Mutations in a nanobody against a Leotiomyceta oxidoreductase

The target is an oxidoreductase from Leotiomyceta, possibly a single domain of it: MSLPYQKVLLVGATSGIGAALADKLVENGTFVIAAGRRKENLDQFVAKHGNTKAAAAVVDILRLESIPEFAASIIKEHPDLDCVFLNAGV

The starting nanobody, numbered sequentially along its chain, is: EVQLVESGGGLVQTGGSLRLSCTASGSLSSMNFMGWYRQVPGTQYELVAGIFANGLKMYEDSVKGRFTISRDNAKNTLYLQMNSLKPEDTGMYYCAGHFRGNRGASWGQGTQVTVSS

Backbone model:
């Protein structure tokens, strides 16, 4: 049974509940683009799952005005993106 | 903004059952995904169970067959039925909701589950 999303961008994926969601999505067959500020943690995520199942994108979530441009660049590289999870909130 | 409040935790013996509830201040139908996460302090969070808007469910391997996630949209409540509890299920359990569009995730304060031998 396939999940409702095949490729997702997950912002805030390097710690907390975001990291847990990212791991479980990949384990269940979703391609996850993990995004956040800490490149080292993103690289560990990709190494754990492999680059055929995961990708990394560095973004400064403190600059909220840059989020639309960031999302546009991800969609250009990944035109099959079908969901965005923002896990940088409360 | 949707607020989430967890309840139903407590102390229970091995083999016992608990039902966790997560009541939202708004409609659950606006969420792409809702999940129960657990943490023992000093460890990473684990997604225990999740449910997508279309009703598809995911479970951590160690809880399959023992835990059941469900939701009641009329009551704006997410549930986790936990049966055959084991000491390794001990932890703080958090409910989180992930919205459609560009809104951030919401999660509650957590409810403690302690399973004694």
């Amino acid at each position: 049974m396939s999940l409702p999303y095949q490729k997702v961008l997950l912002v805030g994926a390097t710690s907390g509940i975001g990291a847990a969601l990212a791991d479980k999505l990949v384990e269940n067959g979703t391609f996850v683009i993990a995004a956040g500020r800490r490149k080292e943690n993103l690289d560990q995520f990709v190494a754990k799952h492999g680059n055929t199942k995961a990708a990394a994108a560095v973004v400064d979530i403190l600059r909220l005005e840059s989020i639309p441009e960031f999302a546009a660049s991800i969609i250009k590289e990944h035109p099959d993106l079908d969901c965005v999870f923002l896990n940088a909130g409360v | 903004e949707v607020q989430l409040v967890e309840s139903g935790g407590g102390l229970v013996q091995t083999g016992g059952s608990l039902r966790l509830s997560c009541t939202a201040s708004g409609s659950l139908s606006s969420m792409n995904f809702m999940g129960w996460y657990r943490q023992v302090p000093g460890t990473q969070y684990e997604l225990v169970a999740g449910i997508f808007a279309n009703g598809l469910k995911m479970y951590e391997d160690s809880v399959k067959g023992r835990f059941t996630i469900s939701r009641d949209n009329a009551k704006n409540t997410l549930y986790l039925q936990m049966n055959s509890l084991k000491p390794e299920d001990t932890g703080m359990y958090y409910c989180a909701g992930h919205f459609r569009g560009n809104r951030g995730a919401s999660w509650g304060q957590g409810t403690q589950v302690t399973v004694s031998s």

All structures and binding outcomes here are computed predictions, not measurements.

Versus the starting design, which is the first parent, the F52L variant is probably a far weaker binder. In the parent, F52 of CDR2 lies against target L3, P4 and Y5; with leucine, no reliable complex is modelled. This suggests that a broad aromatic ring suits the proline and tyrosine of this loop better than a smaller, branched side chain does.

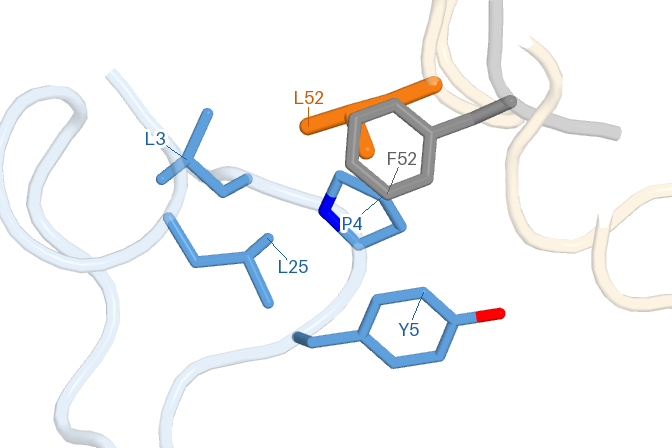
F52L beside target L3, P4, Y5 and L25, with the old side chain in gray, the new one in orange and target residues in blue. The close-ups each come from a single predicted structure, whose polar contacts are dashed; a bond that most other predictions lack is treated as absent in the text.

M58L yields a binder predicted to grip the target about as firmly as the parent does. M58, also in CDR2, contacts target L3, K24 and N28, whereas leucine retains only N28. A nonpolar side chain of similar size appears adequate even with less reach, but the parent stays.

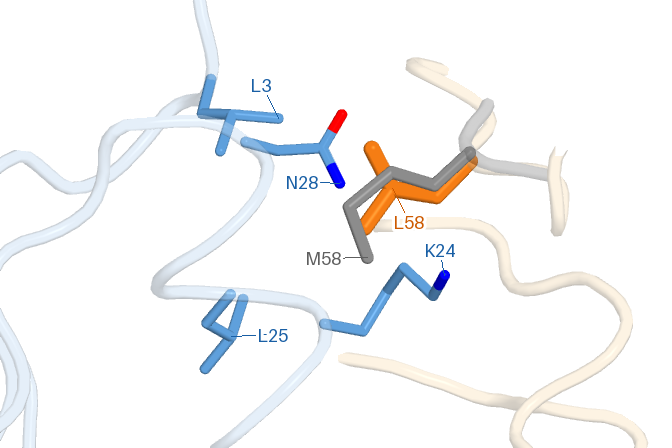
M58L with target L3, K24, L25 and N28.

With F33Y introduced, predicted affinity falls sharply. F33 in CDR1 rests on target L21 and F85, and the tyrosine variant has no dependable docked position. The only addition is a hydroxyl, which may crowd this hydrophobic patch or be buried without a hydrogen-bond partner.

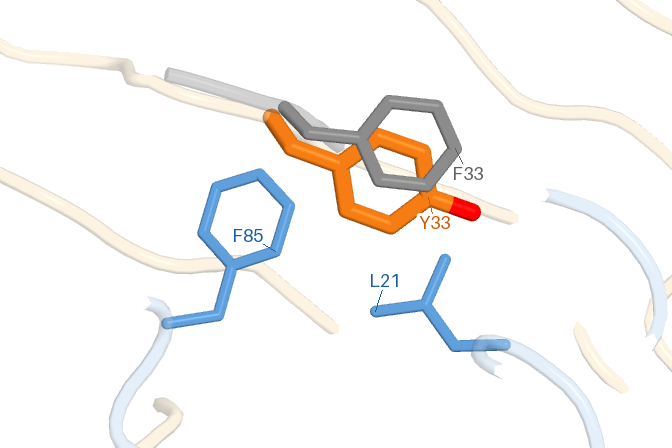
F33Y with target L21 and F85.

Against the parent, the M58W variant is probably a much weaker binder. Methionine fits among target L3, K24 and N28, but tryptophan leaves the placement of the nanobody uncertain. Its rigid double ring is plausibly too bulky for a space that accepts methionine or leucine.

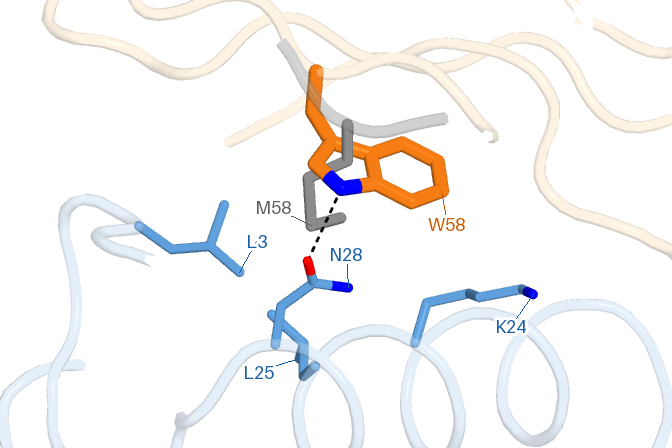
M58W with target L3, K24, L25 and N28.

F52L and H98D together yield a binder expected to hold the target far less firmly. In the parent, F52 covers target L3, P4 and Y5, and H98 in CDR3 meets target L21 and F85; the variant forms no convincing complex. A carboxylate should suit the latter patch poorly, but F52L is damaging enough alone that the cost of H98D cannot be read.

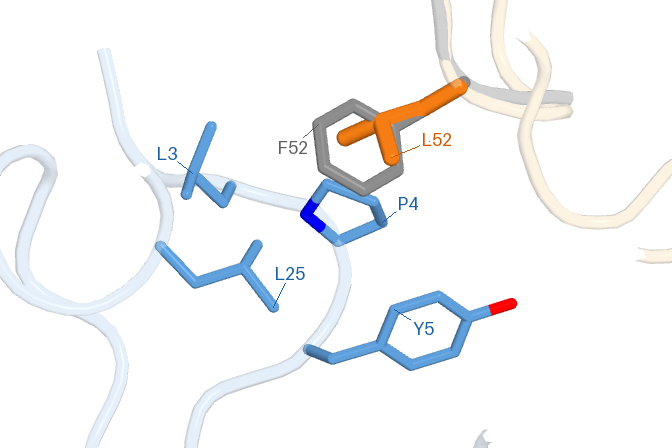
F52L, in the variant overlaid on the parent's pose, with target L3, P4, Y5 and L25.

With H98F alone, predicted affinity drops. Phenylalanine keeps histidine's contacts with target L21 and F85 and extends to L86 and N87, while binder M58 loses touch with target L3. The larger ring may shift the nanobody slightly, so that extra local contact comes at the expense of fit elsewhere.

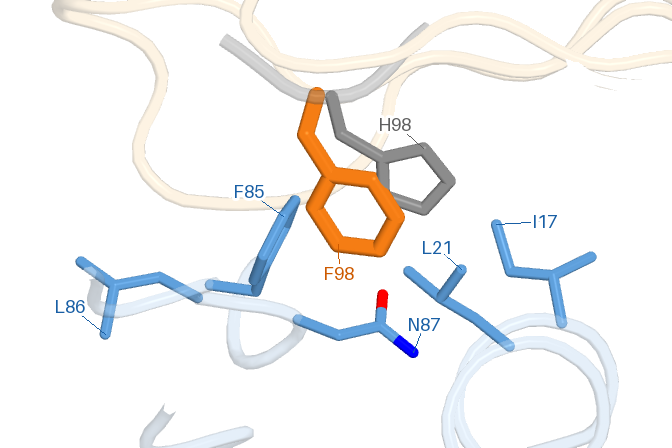
H98F with target I17, L21, F85, L86 and N87.

Compared with the parent, the variant carrying F52D and G104R is probably the weaker binder. D52 still meets target L3 and P4 but loses Y5. In CDR3, G104 only grazes target L86, and arginine brushes L64, A88 and G89 as well without settling on any. Binder N32 gains a hydrogen bond involving the backbone to target Y5, and binder F33 reaches target L3, but binder L56 and H98 lose target L3 and L21, respectively. The lost ring may explain the decline, though the contacts do not show why this pair fares better than F52L alone.

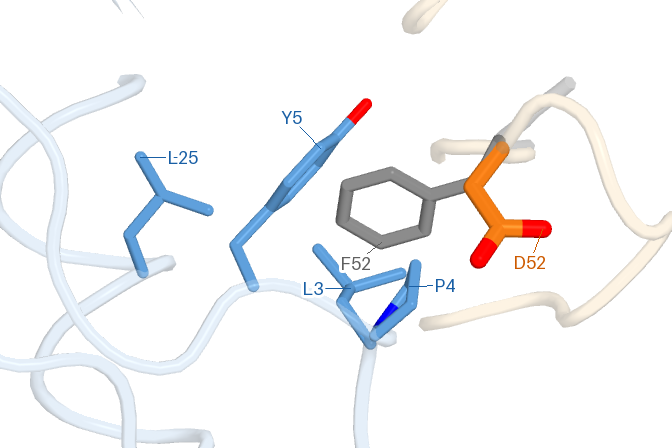
F52D with target L3, P4, Y5 and L25.

M58A yields a binder with a much looser predicted grip than the parent's. Alanine is presumably too short to replace methionine against target L3, K24 and N28, and no reliable complex emerges. Together with the leucine and tryptophan results, this points to a preference for a medium-sized side chain.

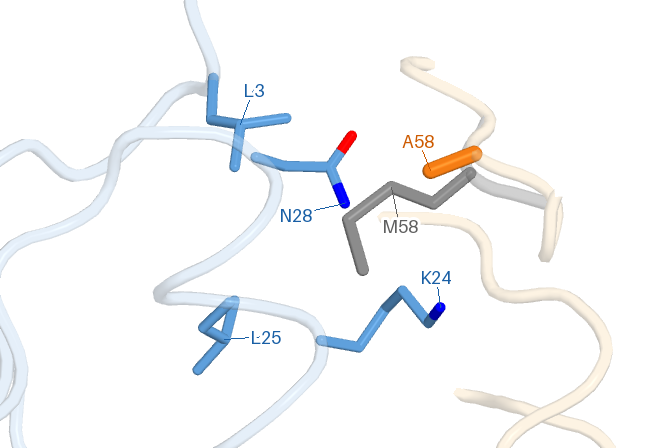
M58A, overlaid on the parent's pose, with target L3, K24, L25 and N28.

With F52N and S106D introduced, computed affinity falls steeply. The mutations remove the ring that lies on target L3, P4 and Y5 and put a charge on a CDR3 position that has no lasting target contact. The variant cannot be docked with confidence. Losing F52 is the likelier cause, although S106D is not tested separately.

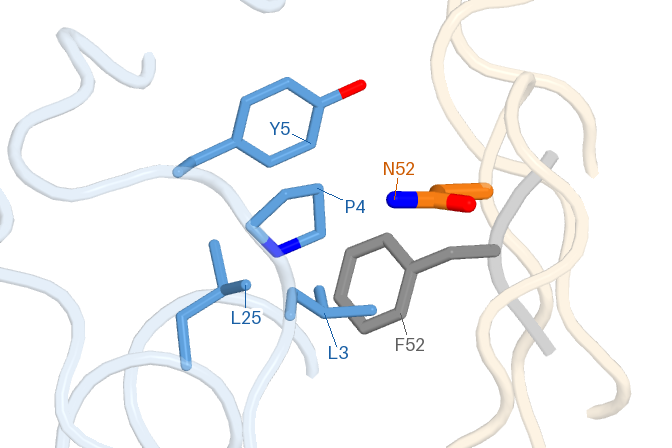
F52N with target L3, P4, Y5 and L25.

Versus the parent, the variant with F33L and L56I is probably the stronger binder. L33 maintains phenylalanine's contacts with target L21 and F85, while I56 in CDR2 keeps target M1 and gives up L3. In CDR3, R100 now lies against target C83, and G101 forms a backbone-to-backbone hydrogen bond with target V84. A smaller residue at 33 may let CDR3 settle along this target strand, but neither mutation can be credited alone. Both carry forward in the new parent.

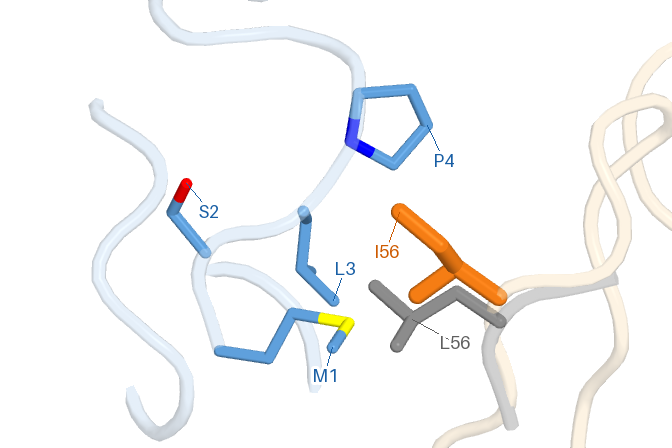
L56I with target M1, S2, L3 and P4.

I56D yields a binder predicted to grip far less firmly than this parent. Isoleucine touches target M1, and with aspartate the model finds no trustworthy arrangement. A charged group probably pays to shed water beside the largely nonpolar start of the target chain and gains little in return.

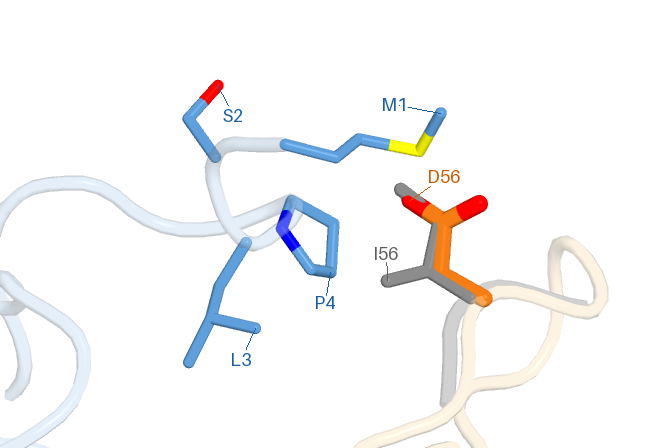
I56D, overlaid on the parent's pose, with target M1, S2, L3 and P4.

With A105G introduced, predicted affinity holds roughly steady. This CDR3 position hydrogen-bonds to target L86 from backbone to backbone, and glycine preserves the bond. The methyl group therefore seems dispensable, but removing it brings no gain and the parent keeps A105.

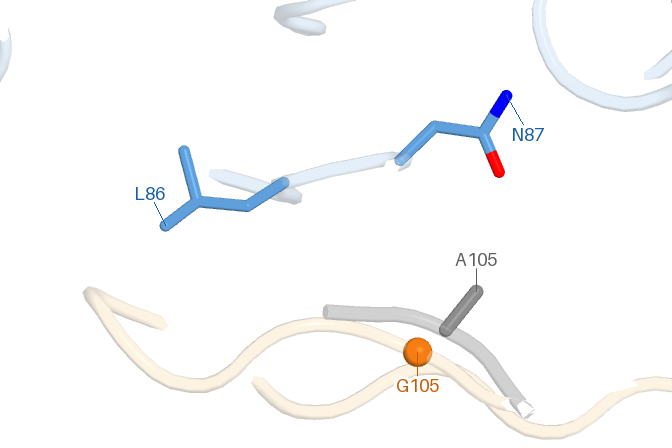
A105G with target L86 and N87.

Relative to the parent, the H98N variant is probably the weaker binder. Asparagine keeps target F85 and adds hydrogen bonds to the L86 backbone and to N87, but loses histidine's contact with L21. Binder R100 and G101 also let go of target C83 and V84. The new polar bonds apparently do not repay those losses, and histidine seems to fit better than either a smaller amide or a larger ring.

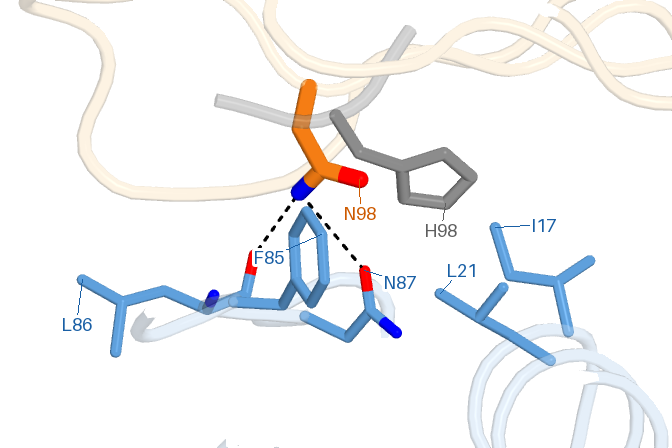
H98N with target I17, L21, F85, L86 and N87.

M58P with H98E yields a binder expected to grip much less firmly. The parent's M58 contacts target L3 and K24, and its H98 contacts target L21 and F85; the variant has no well-defined complex. Proline could distort the binder's strand, and glutamate brings charge to a hydrophobic surface, so either or both may be responsible.

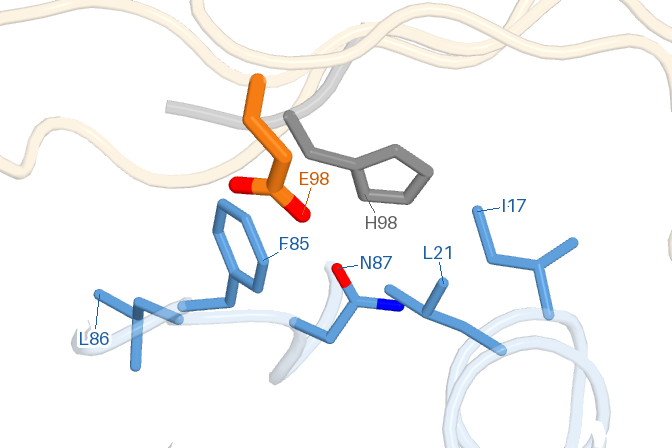
H98E, in the variant overlaid on the parent's pose, with target I17, L21, F85, L86 and N87.

With N54T and I56P introduced, predicted affinity rises. Position 54 in CDR2 makes only glancing contact with target P4, before and after. Where isoleucine reaches just target M1, P56 also sits against L3 and P4. Its compact nonpolar ring may fit this segment and stiffen the binder's loop, although a contribution from T54 cannot be excluded. This variant becomes the parent.

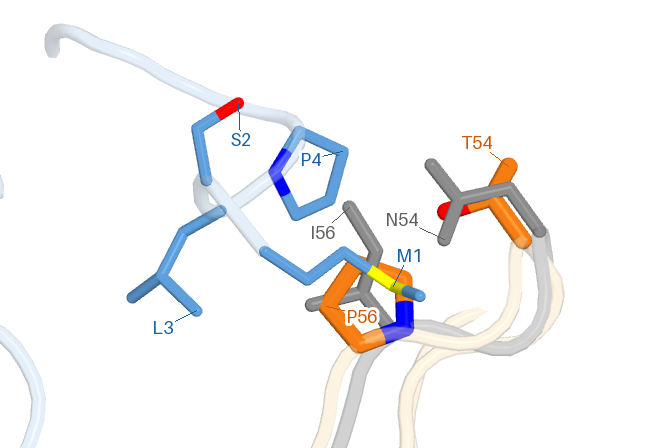
I56P and N54T with target M1, S2, L3 and P4.

Versus that parent, the N102W variant is probably the stronger binder. N102 in CDR3 scarcely reaches target L86, whereas tryptophan nestles against target L9, V11 and V84 on the strands and I67 and F70 on a helix. Burying a large ring in this hydrophobic cluster likely accounts for the gain, even though binder P56 loses target M1. W102 is retained in the new parent.

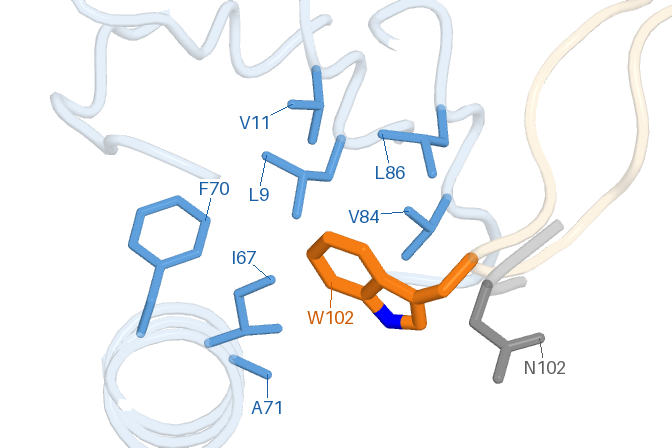
N102W with target L9, V11, I67, F70, A71, V84 and L86.

K57A and G101F yield a binder with a weaker predicted hold than the parent's. Position 57 in CDR2 makes no sustained target contact either way. F101 lies against target D82, C83 and V84, but glycine's backbone hydrogen bond to V84 passes to binder R100. Binder W102 gains target A71 while losing V11 and F70, and binder P56 loses target P4. The added ring may displace CDR3 and partly unseat the tryptophan, though K57A is not ruled out.

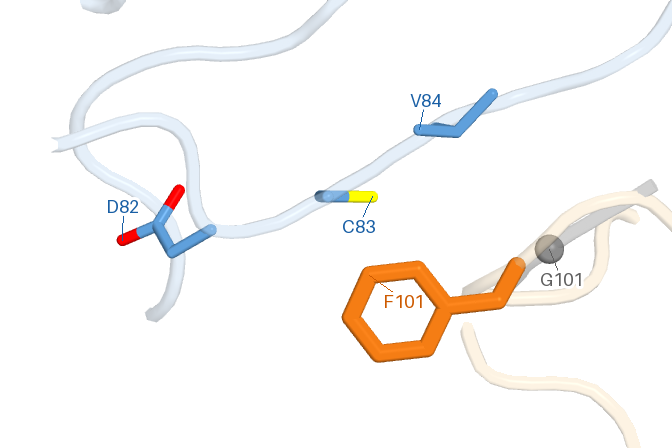
G101F with target D82, C83 and V84.

With T54F and R103L introduced, computed affinity drops greatly. Threonine grazes target P4, and phenylalanine merely skims P4 and Y5. In CDR3, R103 lightly touches target L86, while leucine has no persistent contact. Target Y5 gains contact with binder N32 and loses it with binder R100. These modest shifts do not explain so large a decline.

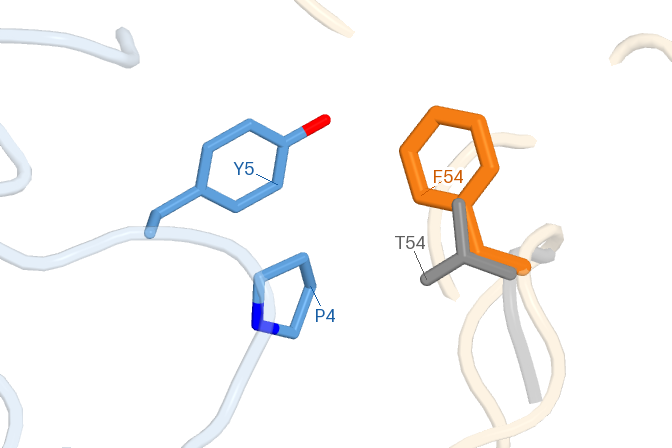
T54F with target P4 and Y5.

Against the parent, the variant with R100F and G104L is probably the weaker binder. R100 rests on target Y5 and C83 and hydrogen-bonds to the D82 backbone; phenylalanine keeps only C83. L104 gains firm contact with target L86 and A88, where glycine just brushes L86. Losing arginine's reach and hydrogen bond may outweigh that gain, but the mutations are not separated, and the parent stands.

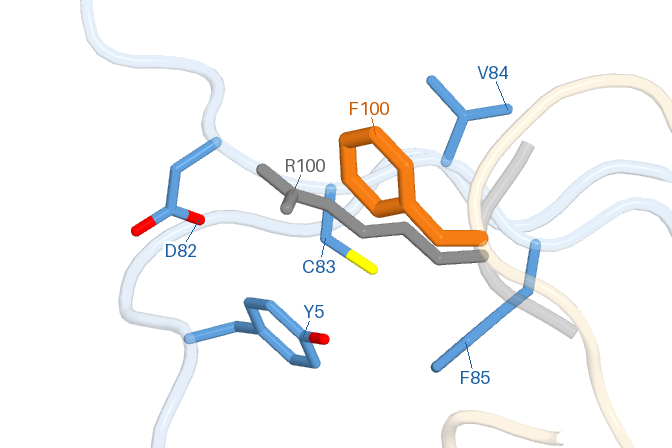
R100F with target Y5, D82, C83, V84 and F85.

The best design carries F33L, N54T, L56P and N102W, has a confidently modelled interface, and is predicted to bind far better than the starting nanobody: EVQLVESGGGLVQTGGSLRLSCTASGSLSSMNLMGWYRQVPGTQYELVAGIFATGPKMYEDSVKGRFTISRDNAKNTLYLQMNSLKPEDTGMYYCAGHFRGWRGASWGQGTQVTVSS

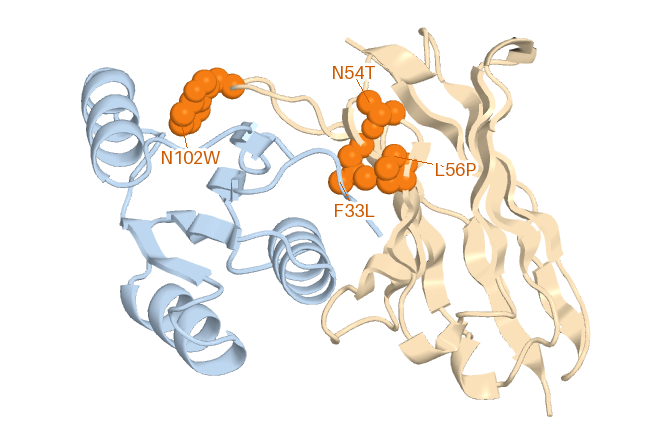
The whole final complex, with the target in pale blue, the binder in pale orange and side chains that differ from the start as orange spheres.

The predictions favor a binder that covers this target's hydrophobic surfaces with closely sized side chains while pairing with its strand backbone. In CDR3, they favor tryptophan at 102, against target L9, V11, I67, F70 and V84. Around it, binder G101 and A105 make backbone hydrogen bonds with target V84 and L86, and binder R100 spans target Y5, C83 and the D82 backbone. Glycine serves equally well at 105. Enlarging 101 or 104, or replacing R100, is unfavorable in the combinations tried.

Target L21 and F85 are best served by a nonpolar residue at binder position 33, leucine in the best design, and by histidine at 98. Along the target's N-terminal loop and neighboring helix, the predictions favor phenylalanine at 52, a nonpolar residue such as proline at 56, and methionine or leucine at 58. Binder N32 adds a hydrogen bond to target Y5. Framework residues Y37, Y45, L47 and W107 cover the target surface formed by G16, I17, A20, L21 and K24, but are never mutated, so their preferences remain untested.

The predictions argue against tyrosine at 33, loss of the ring at 52, aspartate at 56, very small or very large residues at 58, and phenylalanine or asparagine at 98. Acidic residues at 98 also look unpromising, though they appear only in pairs. Added contacts deserve caution when they displace existing ones, particularly those holding CDR3 along the target strand and in the hydrophobic cluster beside it.